A nanobody against 8-oxo-dGTP diphosphatase

A tryptophan on a helix is the landmark of this site on the target, an 8-oxo-dGTP diphosphatase from Chloroflexota. Nearby strands present a mixture of nonpolar and charged side chains. All structures and changes in binding described here are computed, and none has been checked by measurement.

Target sequence: MKYIVNVEGAIVRGDQYLMIIRGQGEAHAGGALSFVGGKVETIENATDVLEETLRREIMEEVGIHVSEMSYVQSSHFIAGDDRVVDIVFLCRCEAGEPRIADLQEVESILWLTAAEVQEHSLCPSWTLAAMQRVEAPRHRLKW

Starting nanobody: QVQLVESGGGLVQPGRSLRLSCAASGYISEDVPMAWYRQAPGKQRELVASIFSDDNIKYADSVKGRFTISRDNGKNTVYLQMNSLKPEDTAVYYCNVGPGWYWGQGTQVTVSS

This is the structural model for those sequences.
Amino acid sequence: MKYIVNVEGAIVRGDQYLMIIRGQGEAHAGGALSFVGGKVETIENATDVLEETLRREIMEEVGIHVSEMSYVQSSHFIAGDDRVVDIVFLCRCEAGEPRIADLQEVESILWLTAAEVQEHSLCPSWTLAAMQRVEAPRHRLKW
Amino acid sequence: QVQLVESGGGLVQPGRSLRLSCAASGYISEDVPMAWYRQAPGKQRELVASIFSDDNIKYADSVKGRFTISRDNGKNTVYLQMNSLKPEDTAVYYCNVGPGWYWGQGTQVTVSS
């Protein structure tokens, strides 16, 4: 039995979140509004593996550094022999200008408020649900 | 590996209905996120309907009130009931299981008089 571990970052600056639209040239679905993120790989360090994976994916996809990360939620699903754990972090972005650093993975970058994310036509129901969960910690942490 | 096969597409006249099915070739967990996307010729793929739980369903504005996403209690099949079809609904429809993880090959829906 093995798990695929995926990490996602809800990257916030002020009251806006950095969202991406996935590239159409990927093997997986292009055109969805999503957080930045990716899978834990065998090349990660033995400690802080979730945070280090997410820092790497953020740099590779949008080319910025985040200062703080706070756990928000995890979810799980099974599909055939695959067992997937997805982990969402709230990430603070205080400075830096995001750019499309991976043209294969990222089609566009958007700064959206939580309400704008939830109402966005490309926002699937699971991204909407995650966005609802990140707002309380953001306020509690005064980010 | 799980494989997804869409079916139920076809050519229909405006105002008619179709029911798309997406059958998984293996076990999928009961609360796995599922979605239907579509892509018309020369256009970007767009989200049509998504389901995270029975209480967490989202539809594109263009299909609200006409389309219904659902899944079988057996957990291997997700459906899209498409009523009052319009020519603008013409597209290849893709099934997605797991948030962006597994995709079907697509099924063509053509709505024309």

Numbering runs sequentially along each chain, and residues belong to the binder unless assigned to the target. At the start, P33, A35, S50, F52 and P99 surround the tryptophan, target W126. CDR1 lies along target F77 to G80, CDR2 meets the region around target S125, and W101 of CDR3 rests on the strands.

Trial 1. The model says S50N+N56D+W101I greatly weakens the interface. In the parent sequence, meaning the best design so far, S50 fits against target P124 and W126, N56 is peripheral, and W101 covers target I4, N6, K39, F77 and V84. The variant cannot be placed reliably, so crowding at position 50 and lost coverage at 101 are only possibilities.

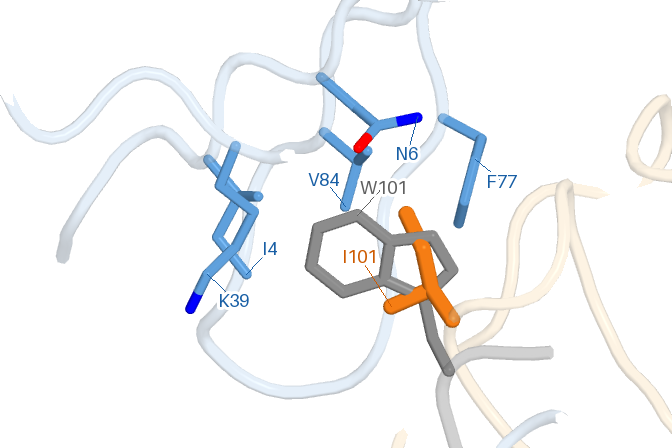
W101I beside target I4, N6, K39, F77 and V84, with the old side chain gray, the new one orange and target residues blue. The close-ups each come from a single predicted structure, whose polar contacts are dashed; some don't hold up in repeat predictions, and the text doesn't count them.

Trial 2. The Y27E+P99A variant is predicted to bring neither gain nor loss, and is not kept. E27 retains the contact with target I78 and the main-chain hydrogen bond to target G80, which needs no aromatic ring. A99 still touches target W126 but loses target F77.

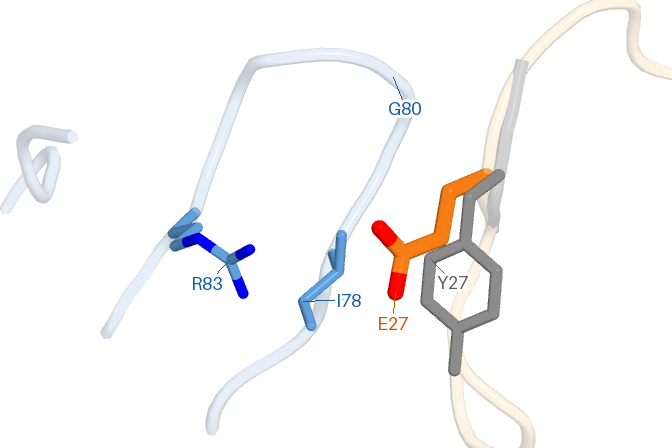
Y27E beside target I78, G80 and R83.

Trial 3. The predicted binding verdict on Y27L+A35Y+Y102V is much worsened, with no dependable pose. A35 lies against target W126, where tyrosine may not fit, and valine cannot reproduce the side-chain hydrogen bond from Y102 to target D82. Either could contribute, and the parent sequence stands.

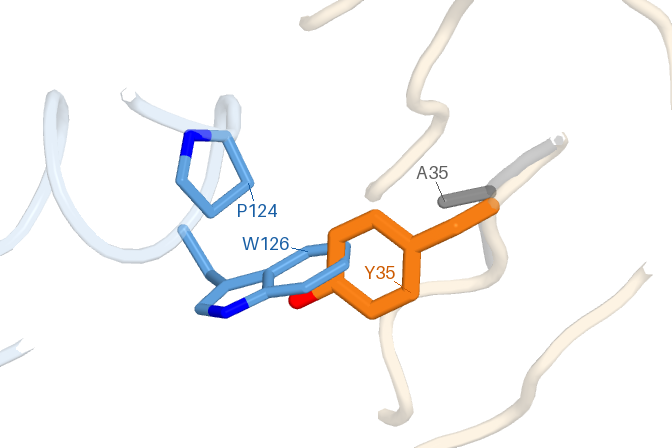
A35Y laid onto the parent pose, with target P124 and W126.

Trial 4. The expected effect of S50F+G100Q on affinity is strongly detrimental. S50 hydrogen-bonds to the backbone of target S125, while G100 only grazes target H28 and A29. Phenylalanine removes the hydroxyl and adds bulk beside target W126, a plausible cause, although the variant's position is too uncertain to show it.

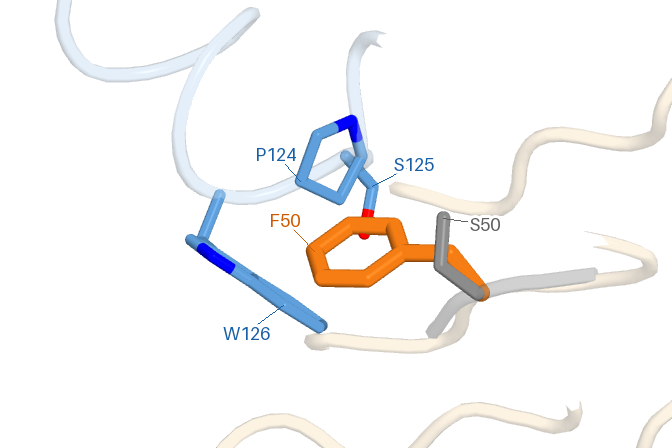
S50F laid onto the parent pose, with target P124, S125 and W126.

Trial 5. If you make I28F+W101E, predicted binding goes up, and this becomes the parent sequence. F28 rests on target A79 as isoleucine did. E101 gives up the tryptophan's broad packing and sits near target E105, a like charge, so the local contacts do not explain the gain. The pose also shifts: V2 reaches target G80 and D82, and R45 reaches target A29, while some packing on target P124 to W126 is lost.

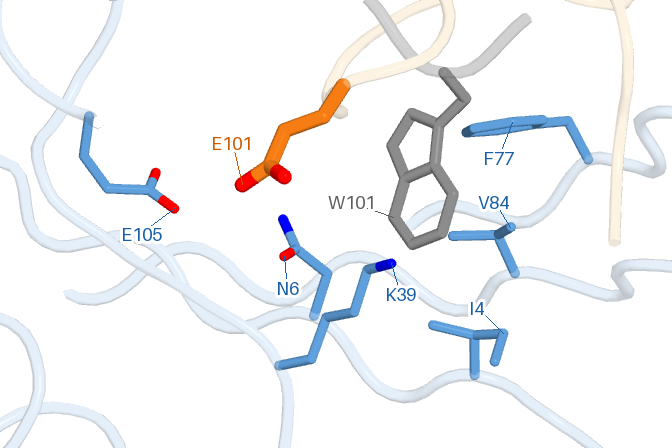
W101E with target I4, N6, K39, F77, V84 and E105.

Trial 6. With F52I+P99L, the binder is expected to bind far less tightly. In the parent sequence, F52 covers target S125, W126 and A129, and P99 touches target F77, D86 and W126. Changing two neighbors of the tryptophan together may disturb its enclosure, but no trustworthy complex emerges to confirm this.

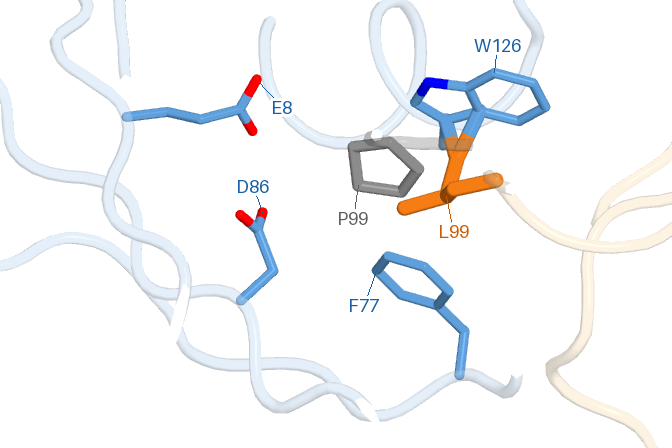
P99L with target E8, F77, D86 and W126.

Trial 7. The model says Y59L+P99L severely weakens the interface and leaves the pose unresolved. Y59 has no lasting target contact, so suspicion falls on P99L, shared with the previous trial. In this parent sequence, proline's compact ring may hold CDR3 against target F77 and W126, though neither trial isolates the swap.

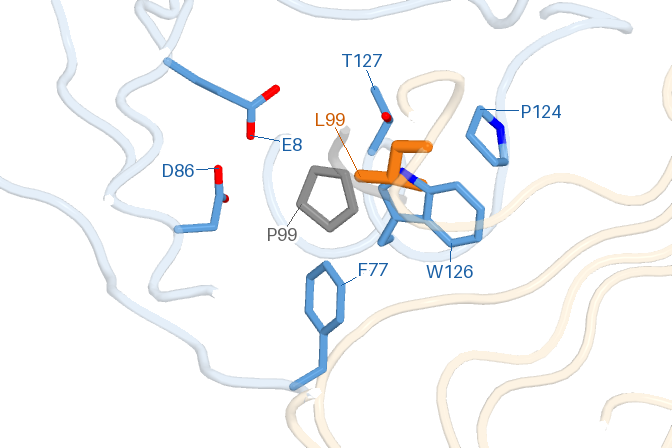
P99L laid onto the parent pose, with target residues including F77, D86 and W126.

Trial 8. The F52I+G98F+G100S variant is a keeper, predicted to bind better, and becomes the parent sequence. I52 retains only target W126 from the old ring's contacts. F98 presses on target D86 and W126, where glycine offered little, and S100 finds no steady partner. Framework residues Q44 and R45 also engage target Q24. Added bulk at 98 may offset the smaller side chain at 52.

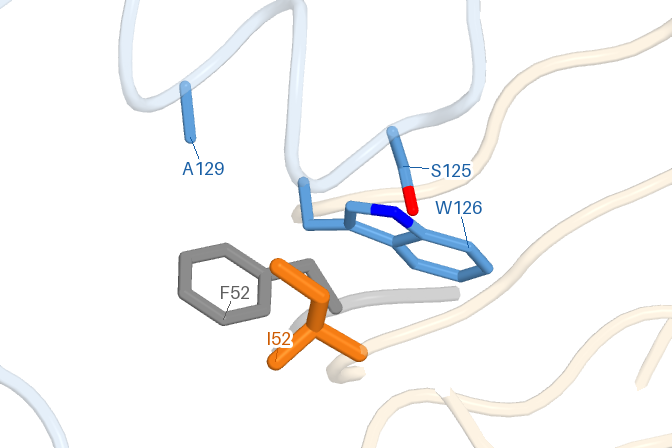
F52I with target S125, W126 and A129.

Trial 9. For F28I+V32S+P33L+E101R, the computed verdict is much weaker binding, without a credible pose. By now E101 forms a salt bridge with target K39, which arginine would probably repel. The other swaps alter nonpolar packing, that of F28 on target A79 and of V32 and P33 on target F77, so charge cannot take all the blame.

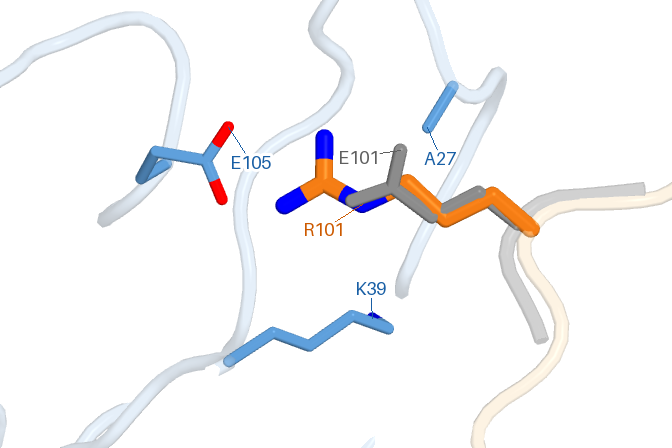
E101R laid onto the parent pose, with target A27, K39 and E105.

Trial 10. The predicted effect of S29R+S50G+K58R on affinity is a large loss. All three original side chains hydrogen-bond to the target's backbone: S29 at target I78, S50 at target S125, and K58 at target H120 and C123. No reliable structure results, but glycine lacks the hydroxyl, and the bulkier arginines may miss the required geometry.

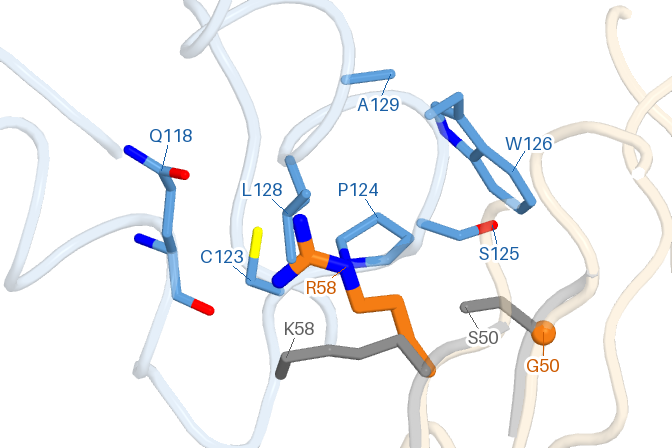
K58R and S50G laid onto the parent pose, with target residues including Q118, C123, S125 and W126.

Trial 11. If you make F28S+P99Y+E101Q, modelled binding drops sharply and the placement becomes uncertain. Serine offers target A79 and G80 less surface than F28 does, and glutamine cannot form the salt bridge with target K39. P99 now sits against target N6 and V84, where tyrosine may be too large.

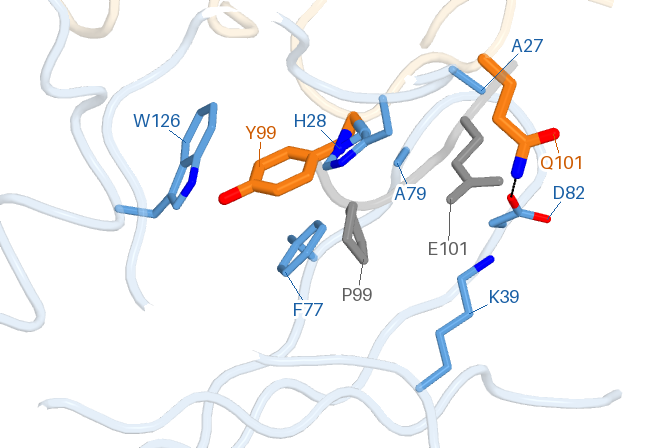
P99Y and E101Q with target residues including A27, H28, K39 and F77.

Trial 12. With D55N+I57A+N96Y+P99L, the binder is expected to bind more tightly, and all four swaps enter the parent sequence. Y96 reaches target A29 and W126, where asparagine had no steady contact. L99 keeps target N6 and V84 and the backbone hydrogen bond to target K39, and adds target D86. N55 and A57 make little contact, although S50 and N56 gain hydrogen bonds to target S125. Leucine may be acceptable here, unlike in trials 6 and 7, because position 99 has different neighbors.

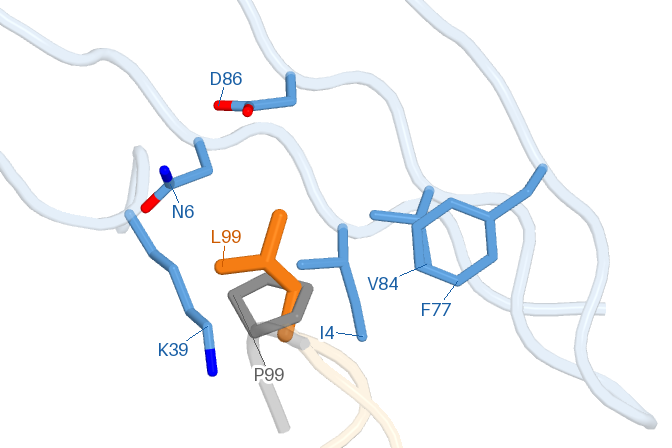
P99L with target I4, N6, K39, F77, V84 and D86.

Trial 13. The model says Y59L+L99S weakens the interface. S99 preserves the backbone hydrogen bond to target K39 but loses the packing on target N6, V84 and D86, which suggests that leucine's nonpolar bulk is useful. Y59 only brushes target S121, but its swap may also matter, and several CDR2 hydrogen bonds to target S125 disappear.

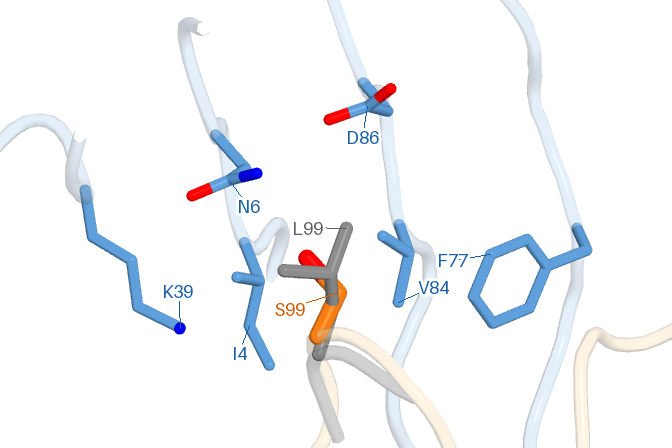
L99S with target I4, N6, K39, F77, V84 and D86.

Trial 14. The S50D+I51R variant is one to drop, predicted to bind far worse. D50 still hydrogen-bonds to target S125 but leaves target P124 and W126, while position 51 remains marginal. The pose shifts, and N56 loses its bonds to target S125. The cost of burying charge in CDR2 is a plausible explanation.

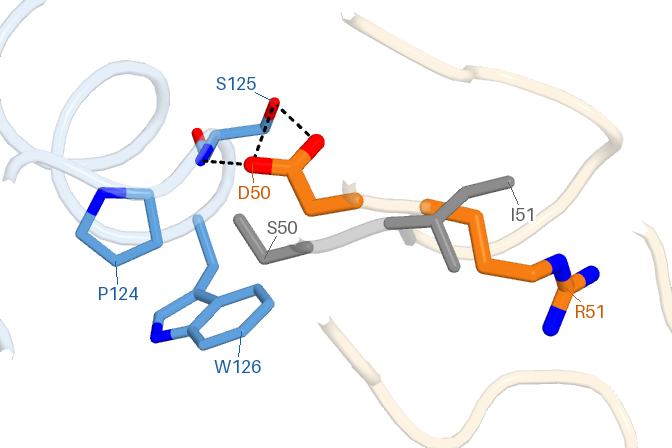
S50D and I51R with target P124, S125 and W126.

Trial 15. The predicted verdict on F28Y+S29N+S50P+K58L is greatly worsened binding, with no settled pose. Proline lacks both the hydroxyl and the backbone NH that S50 can offer target S125, and leucine cannot replace the K58 bond to the backbone of target Q118. The CDR1 swaps may also disturb the fit along target I78 and A79.

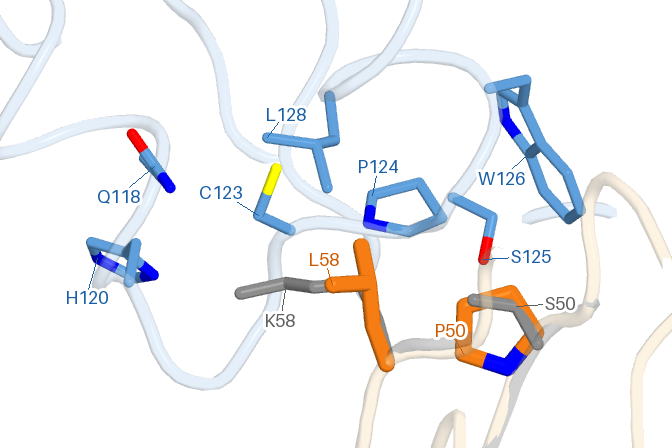
K58L and S50P laid onto the parent pose, with target residues including Q118, P124, S125 and W126.

The best design comes from trial 12 and is predicted to bind far better than the start, with a confidently modelled interface. It carries I28F+F52I+D55N+I57A+N96Y+G98F+P99L+G100S+W101E.

Final sequence: QVQLVESGGGLVQPGRSLRLSCAASGYFSEDVPMAWYRQAPGKQRELVASIISDNNAKYADSVKGRFTISRDNGKNTVYLQMNSLKPEDTAVYYCYVFLSEYWGQGTQVTVSS

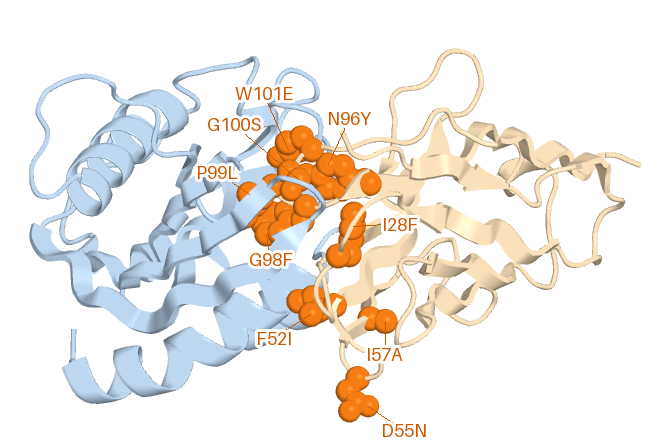
The final complex, with the target pale blue, the binder pale orange and side chains that differ from the start as orange spheres.

The predictions favor enclosing target W126 with small residues at 33, 35 and 50, and larger ones such as I52, Y96 and F98. On the strands, they favor leucine at 99 against target V84, in the remodelled CDR3, and glutamate at 101 beside target K39. They also favor retaining the hydrogen bonds of S29 to target I78, S50 and N56 to target S125, K58 to target Q118, and Y102 to target D82. Position 27 appears tolerant of glutamate.

The predictions argue against replacing S50, since every variant that does so fares far worse. Bulk at 35, arginine at 101, serine or tyrosine at 99, and changes to S29 or K58 also accompany losses. Because every trial combines swaps, each of these single-position preferences remains an inference.